# Swapping residues in a nanobody against a GIY-YIG protein

The target is a bacterial GIY-YIG domain-containing protein.

Target sequence: MNAESEEATLWLLYLVRTAEGSLYTGVTTDVQRRFAEHENKDKKNKGAKALRGKGPLQLVFKIVVGNRSAALKLEYRVKQLSRAQKEQLIGLSTDLEEFEKWLQGK

Starting nanobody, numbered sequentially along its chain: EVQLVESGGGVVQPGGSLRLSCAASGFTLSSYAMYWYRQAAGIERELIATINSRGDTYYVDSVKGRFTISRDNSENTMYLQMNSLRAEDTGLYYCARTVGMNLFNEYWGQGTLVTVSS

Co-folded model of the target and the binder:
């Protein structure tokens, strides 16, 4: 075991759009794996219950946040947004610092 | 024009090391979050590491402790030091910069191939 192997784990925030157009907010260390779980094609029901039967699903937004604590805080803030505000978020072309300022003004 | 050029790929035995380079032009590398991705045959590109503008680094679990991202701002170049390489690390390695923060809008290099085989 190398002591330096305790480097920070990468956490992301993402949005999934359902067939009906609703938006689901999540955080994960592996977006590809988590999205596949949400699609539930293997029927193992590992994805979010709220997304079950809501396919086809589309991954429409992903950003790198940082560590787990930062990801969870950002997830809480994004989940408070209305659908219209989440649609605005998907269209933003800003860096993370400006994004956090945008969230503060909501 | 934003351009990214990866280099340093090659063939190496398991347990070996390589250092990849990502030369940037058309922007100041240290002003943006930068990313390393890899793509094995038949698989979607996988984000593996990032360095933000402040220099904080983050890694996926499969590479933590083995890979180190760094940059040299005087050469406008990012690096990926890969140690303790395994067969599962074989793939095409890309550096990327996003247009904004959304990872669906990225500038990419051409990739550099890393092959880990005995």
């Amino acid at each position: 075991m190398n002591a330096e192997s305790e480097e920070a784990t990468l956490w992301l925030l993402y949005l999934v759009r359902t067939a009906e157009g609703s938006l689901y907010t999540g955080v994960t260390t592996d977006v590809q794996r988590r999205f596949a779980e949400h699609e539930n094609k293997d029927k193992k029901n590992k994805g979010a219950k709220a997304l079950r039967g809501k396919g086809p699903l589309q991954l429409v937004f992903k950003i790198v946040v940082g560590n787990r604590s930062a990801a969870l805080k950002l997830e809480y803030r994004v989940k408070q947004l209305s659908r219209a505000q989440k649609e605005q978020l998907i269209g933003l072309s800003t860096d993370l610092e400006e994004f956090e300022k945008w969230l503060q003004g909501k | 024009e934003v351009q990214l050029v990866e280099s340093g790929g090659g063939v190496v035995q398991p347990g070996g090391s390589l250092r990849l380079s990502c030369a940037a032009s058309g922007f100041t590398l240290s002003s943006y979050a930068m990313y390393w991705y890899r793509q094995a045959a038949g698989i979607e590109r996988e984000l593996i590491a990032t360095i933000n503008s402040r220099g904080d680094t983050y890694y996926v679990d499969s590479v933590k402790g083995r890979f180190t991202i760094s940059r040299d701002n005087s050469e406008n170049t990012m690096y990926l030091q890969m140690n303790s390489l395994r067969a599962e690390d074989t793939g095409l390695y890309y550096c990327a910069r996003t247009v904004g923060m959304n990872l669906f809008n990225e500038y990419w290099g051409q990739g550099t191939l890393v092959t880990v085989s005995s």

Every structure and outcome here is a computed prediction, and none rests on a binding measurement.

## 1. Positions 57 and 101

With arginine in place of the binder's Thr57 and isoleucine in place of its Met101, predicted binding is essentially unchanged. Residue 57, in the CDR2 loop, only grazes target Ala8 either way. In CDR3, isoleucine keeps methionine's backbone hydrogen bond with target Thr94 and its packing against Phe61, Ile63, Thr94, Asp95 and Phe99, and adds Leu96. Elsewhere, binder Arg45 loses a hydrogen bond to target Gln32. The largely nonpolar site around residue 101 seems to accept either side chain. The starting nanobody remains the working design.

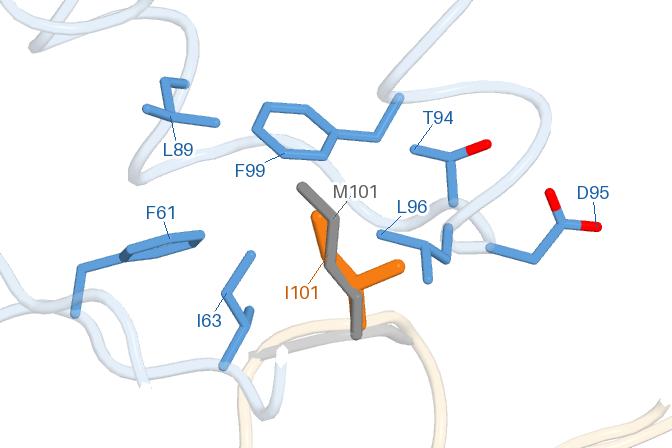
Isoleucine in place of Met101 near target Phe61, Ile63 and Phe99, with the old side chain gray, the new one orange and target residues blue. Only one of the repeated predictions is pictured each time, with dashes for its possible hydrogen bonds; the text goes by what most predictions agree on, which may be fewer bonds.

## 2. Positions 103 and 104

Isoleucine in place of Leu103 and asparagine in place of Phe104 greatly reduce predicted binding. In CDR3, Leu103 hydrogen-bonds backbone to backbone with target Lys62 and lies against Lys62 and Ile63, while Phe104 covers the target strand from Leu59 to Lys62. The mutant cannot be placed reliably on the target and is dropped. Trading a broad ring for a small amide probably costs packing, though either swap could be responsible.

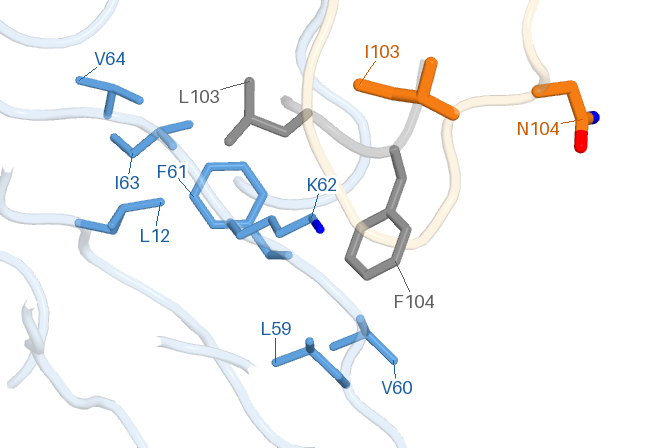
Isoleucine at 103 and asparagine at 104, overlaid on the working design's pose beside target Leu59 to Val64.

## 3. Positions 59 and 99

Arginine in place of Tyr59, with glycine in place of Val99, leaves predicted binding sharply reduced. The backbone of Tyr59 in CDR2 pairs with target Ala8 and Leu10, whereas Val99 in CDR3 merely brushes target Ser93. No dependable complex emerges to separate the effects, and neither swap is kept.

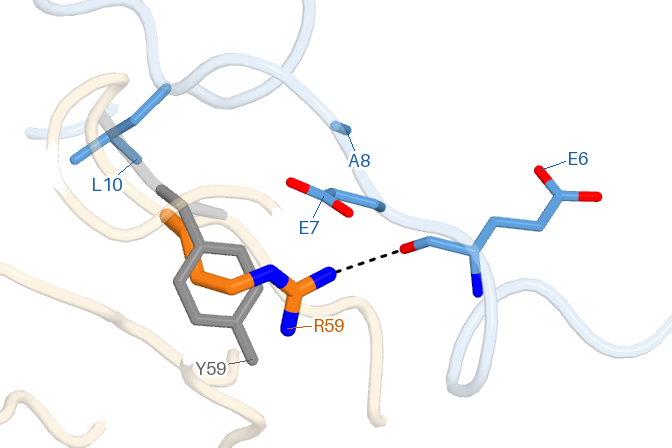
Arginine in place of Tyr59, near target Glu7, Ala8 and Leu10.

## 4. Positions 59, 103 and 104

This mutant has valine in place of Tyr59, glycine in place of Leu103 and leucine in place of Phe104, and its predicted binding is much reduced. The swaps affect both the CDR2 pairing with target Ala8 and Leu10 and the CDR3 contacts around target Lys62. Glycine removes a side chain and loosens the backbone, a plausible cost, but the mutant's position is too uncertain to confirm it. The working design stands.

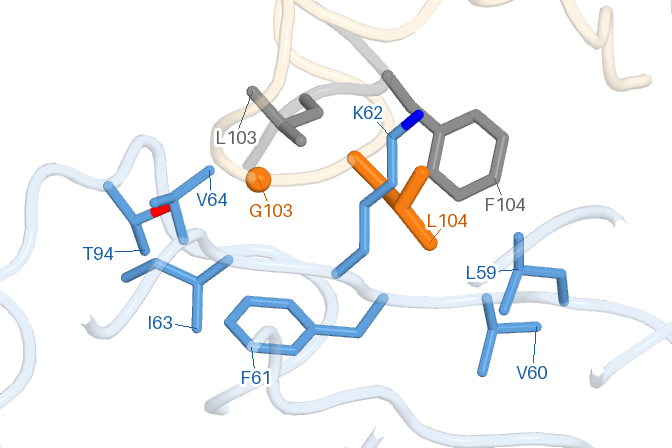
Glycine at 103 and leucine at 104, beside target Leu59 to Val64.

## 5. Position 103

Threonine in place of Leu103 is enough to reduce predicted binding greatly. Leucine's contacts with target Lys62 and Ile63 give way to an unresolved arrangement, and the swap is discarded. Threonine is shorter, polar and branched next to the backbone, so it probably cannot reproduce leucine's nonpolar fit.

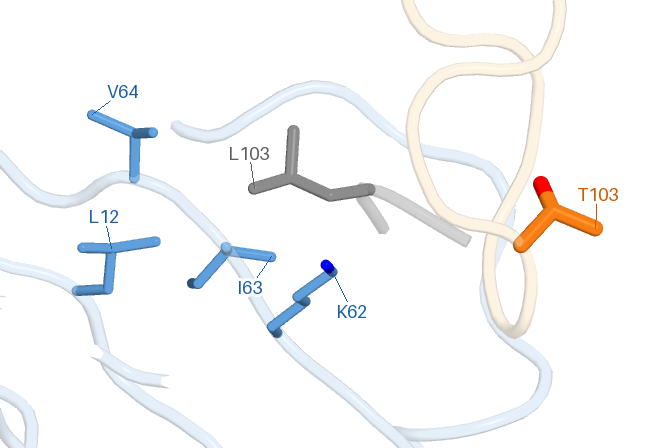
Threonine in place of Leu103, superimposed on the working design's pose near target Lys62, Ile63 and Val64.

## 6. Position 59

With histidine in place of Tyr59, predicted binding is strongly reduced. The mutant has no trustworthy placement, so tyrosine stays. Histidine could in principle make the same backbone bonds to target Ala8 and Leu10, so those contacts do not explain the loss. Perhaps the larger, less polar ring helps hold the backbone in position.

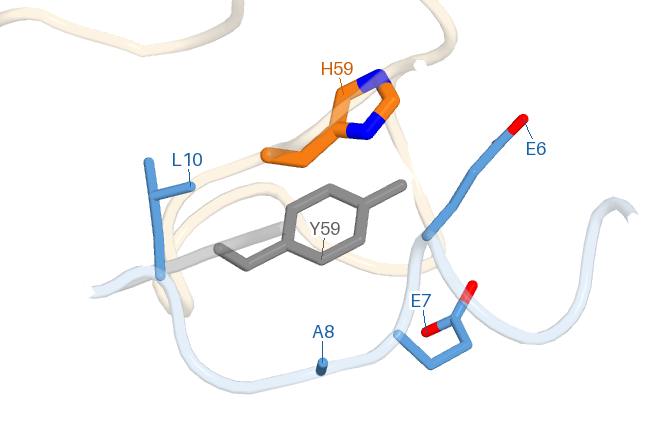
Histidine in place of Tyr59, near target Glu7, Ala8 and Leu10.

## 7. Positions 35 and 103

Phenylalanine in place of both Tyr35 and Leu103 gives greatly reduced predicted binding. Tyr35 in CDR1 rests against target Val64, next to the stretch that binder Leu103 contacts. The mutant finds no convincing fit and is set aside. A ring may be too bulky at 103, although the lost hydroxyl at 35 could also matter.

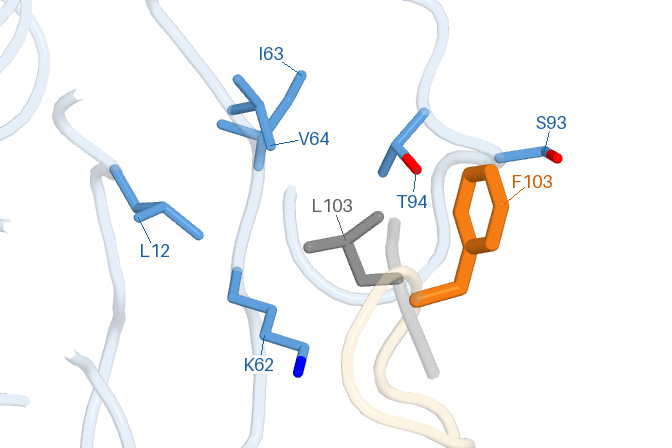
Phenylalanine in place of Leu103, near target Leu12, Lys62 and Ile63.

## 8. Position 59

Asparagine in place of Tyr59 reduces predicted binding severely. The pairing with target Ala8 and Leu10 can no longer be modelled with confidence, and tyrosine is retained. As with histidine, a smaller polar side chain seems a poor support for this segment.

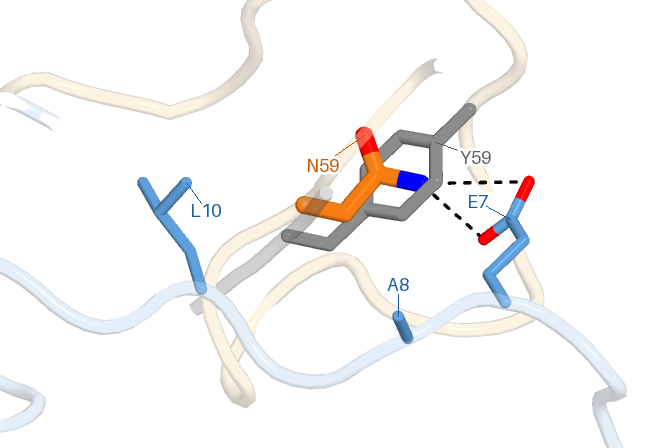
Asparagine in place of Tyr59, beside target Glu7, Ala8 and Leu10.

## 9. Positions 35 and 56

With histidine in place of Tyr35 and asparagine in place of Asp56, predicted binding is improved. Histidine still touches target Val64, while residue 56 in CDR2 has no lasting target contact before or after. Binder Thr50 shifts its packing from target Leu10 to Val64, and binder Leu103 now reaches Val64 too. The smaller ring may let these residues gather around the valine, but removing a negative charge at 56 could also contribute. Both swaps enter the working design.

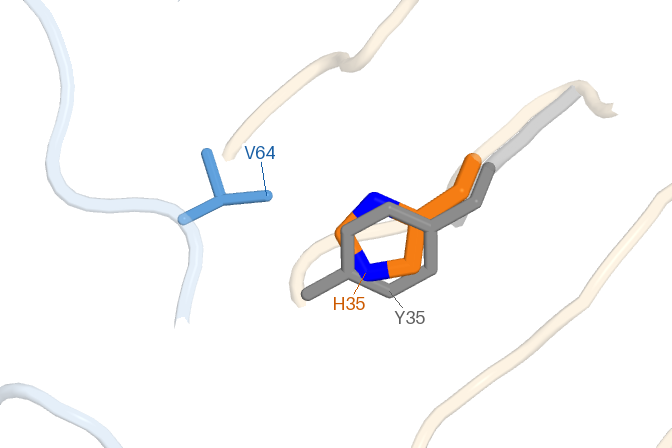
Histidine in place of Tyr35, next to target Val64.

## 10. Positions 59, 101 and 102

Phenylalanine in place of Tyr59, leucine in place of Met101 and glutamine in place of Asn102 together improve predicted binding. Phe59 preserves the backbone bonds to target Ala8 and Leu10, so tyrosine's hydroxyl appears dispensable. Leu101 keeps the bond to target Thr94 and the contacts with Phe61, Ile63 and Phe99, exchanging packing on Thr94 and Asp95 for the more hydrophobic Leu96.

Residue 102 stays against target Phe61, but the longer glutamine hydrogen-bonds to the target backbone at Ile90 instead of Lys62. All three swaps are carried forward, and none can be credited alone.

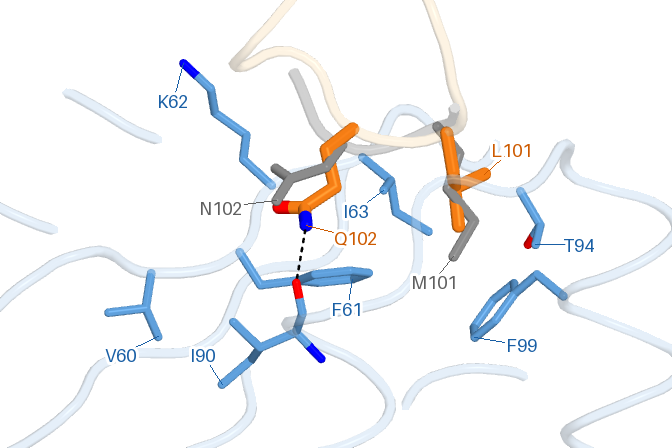
Leucine at 101 and glutamine at 102, among target Phe61, Ile63, Ile90 and Phe99.

## 11. Position 101

Under a single swap, phenylalanine in place of Leu101, predicted binding is greatly reduced. The ring retains only target Phe61, losing Ile63, Leu96, Phe99 and the backbone bond to Thr94. Binder Leu103 also leaves target Ile63, and binder Lys64 parts from target Ser5. The site apparently accommodates aliphatic chains better than a rigid ring, and leucine stays.

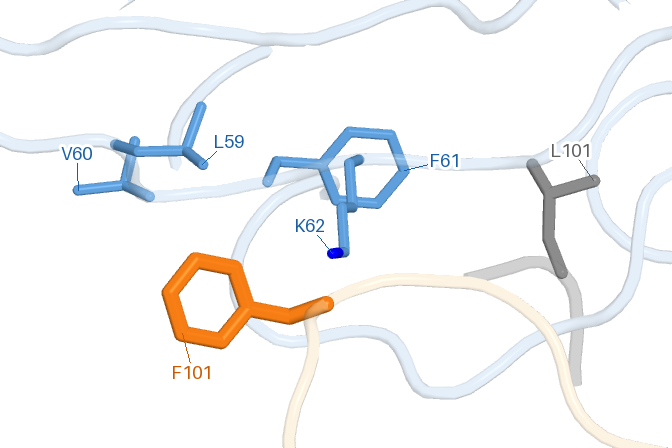
Phenylalanine in place of Leu101 near target Leu59 to Lys62, with the previous binder overlaid on the new pose.

## 12. Positions 35, 100 and 101

Glutamate in place of His35, lysine in place of Gly100 and asparagine in place of Leu101 leave predicted binding far lower. In the working design, His35 meets target Val64, Gly100 skims target Ser93 and Thr94, and Leu101 occupies the hydrophobic site. Burying charged or polar groups against nonpolar surfaces is probably costly, but without a reliable complex the cause stays open. The mutant is dropped.

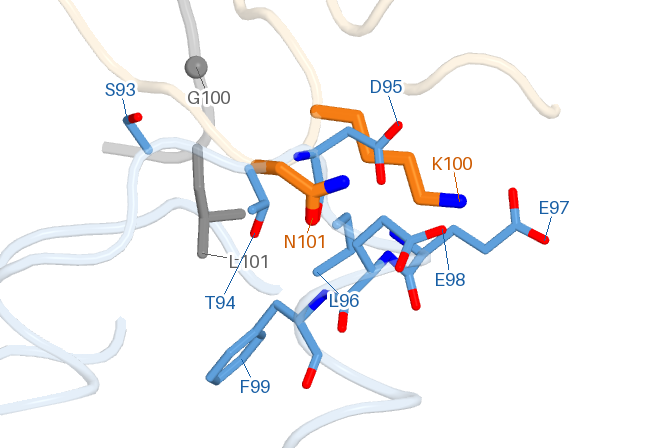
Lysine at 100 and asparagine at 101, overlaid on the working design's pose beside target Ser93 to Phe99.

## 13. Positions 58 and 59

With phenylalanine in place of Tyr58 and asparagine in place of Phe59, predicted binding is sharply reduced. Tyr58 lies across target Ala8, Thr9, Leu10, Gly66 and Asn67, beside the backbone pairing made by binder Phe59. The mutant's placement is uncertain, and it is not kept. Asparagine at 59 is damaging alone in mutant 8, so this says little about the hydroxyl of Tyr58.

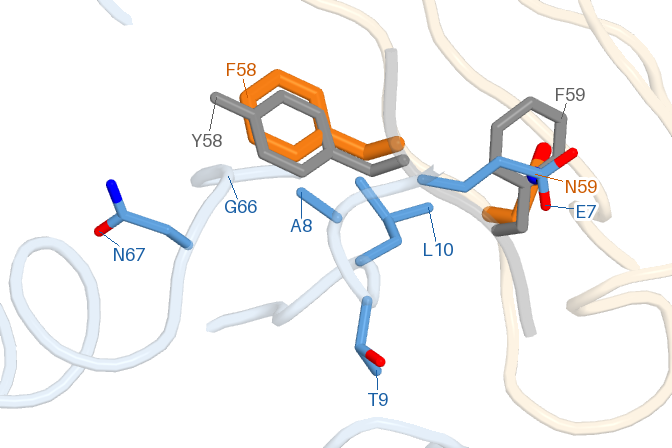
Phenylalanine at 58 and asparagine at 59, near target Ala8, Leu10 and Gly66.

## 14. Position 57

Lysine in place of Thr57 improves predicted binding. Where threonine hardly reaches target Ala8, lysine forms backbone bonds with Glu6 and Ala8, lies along Glu7 and makes a salt bridge with it. Binder Asn56 and Tyr58 gain hydrogen bonds to target Glu6, although Tyr58 leaves target Thr9 and binder Lys64 loses its hydrogen bonds to target Ser5.

A positive side chain plausibly suits this acidic stretch. Charge may not be the whole explanation, since arginine makes no such contacts in the different background of mutant 1. Lys57 joins the working design.

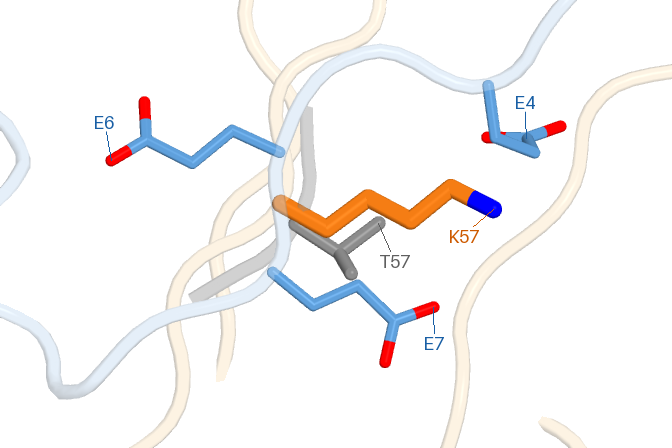
Lysine in place of Thr57, near target Glu4, Glu6 and Glu7.

## 15. Positions 54 and 58

Given leucine in place of Arg54 and tryptophan in place of Tyr58, predicted binding is much reduced. Arg54 in CDR2 has no persistent target contact, whereas Tyr58 hydrogen-bonds to target Glu6 and also touches Ala8, Leu10, Gly66 and Asn67. Tryptophan's bulk is therefore the likelier cause, though no credible complex is available to check. Neither swap is adopted.

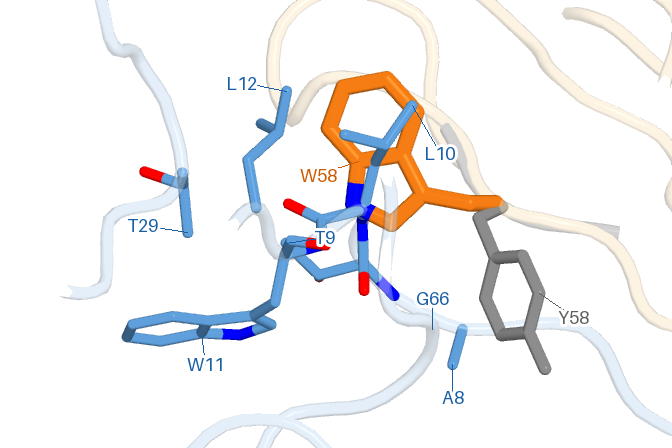
Tryptophan in place of Tyr58, superimposed on the working design's pose near target Ala8, Leu10 and Gly66.

## 16. Positions 56, 102 and 104

Aspartate in place of Asn56, phenylalanine in place of Gln102 and tryptophan in place of Phe104 greatly reduce predicted binding. The mutant cannot be positioned with confidence and is discarded. Aspartate might repel target Glu6, phenylalanine cannot make glutamine's hydrogen bond to target Ile90, and tryptophan may crowd the target strand from Leu59 to Lys62.

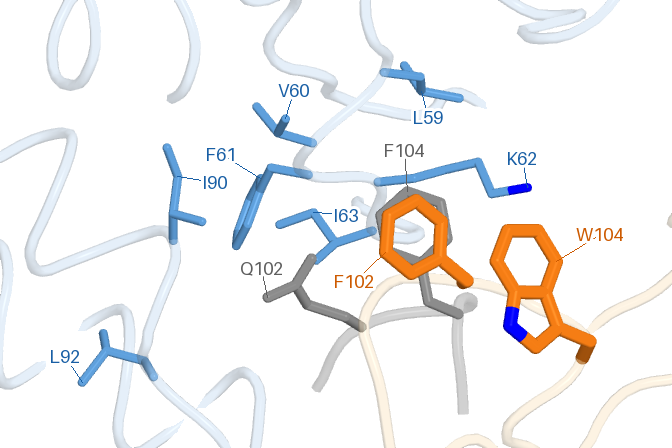
Phenylalanine at 102 and tryptophan at 104, overlaid on the working design's pose near target Phe61, Lys62 and Ile90.

## 17. Positions 53, 103 and 104

With glutamate in place of Ser53, isoleucine in place of Leu103 and serine in place of Phe104, predicted binding is severely reduced. Ser53 in CDR2 has no stable target partner, but Leu103 and Phe104 together cover target Leu59 to Val64. Losing that cover is a likely cause, although the mutant's arrangement is unresolved. The working design is retained.

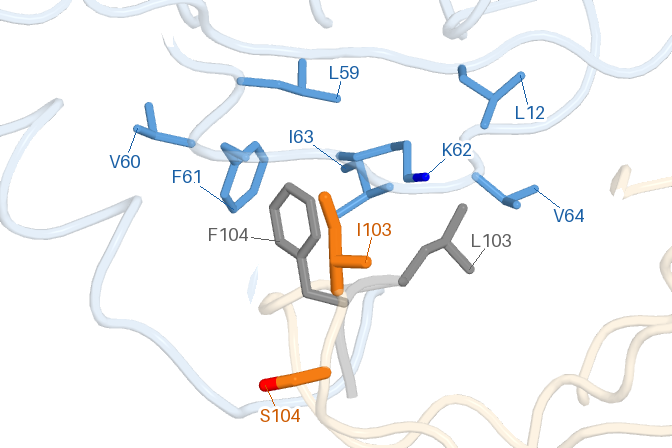
Isoleucine at 103 and serine at 104, superimposed on the working design's pose beside target Leu59 to Val64.

## What this target wants from a binder

The best design is mutant 14, which differs from the start at His35, Asn56, Lys57, Phe59, Leu101 and Gln102. Its predicted binding is greatly improved over the starting nanobody, and its interface is modelled with moderate confidence.

Final sequence: EVQLVESGGGVVQPGGSLRLSCAASGFTLSSYAMHWYRQAAGIERELIATINSRGNKYFVDSVKGRFTISRDNSENTMYLQMNSLRAEDTGLYYCARTVGLQLFNEYWGQGTLVTVSS

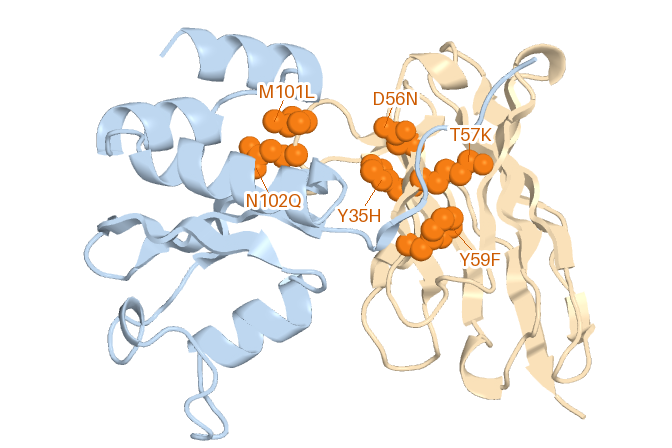
The final complex, with the target pale blue, the binder pale orange and side chains that differ from the start as orange spheres.

The predictions favor a binder that pairs backbone to backbone with the target through both CDR2 and CDR3. In CDR2, they favor lysine at 57 opposite target Glu7, the native tyrosine at 58, and phenylalanine or tyrosine at 59. Neutral asparagine at 56 and, in CDR1, histidine at 35 against target Val64 are supported as a pair.

In CDR3, they favor an aliphatic residue such as leucine at 101, facing target Ile63, Leu96 and Phe99, then an amide at 102, leucine at 103 and phenylalanine at 104.

The clearest choices to avoid, each reducing predicted binding alone, are histidine or asparagine at 59, phenylalanine at 101 and threonine at 103. Every mutant that replaces Tyr58 or Phe104 also fares poorly, but always alongside other swaps, so the case for keeping those two is less direct.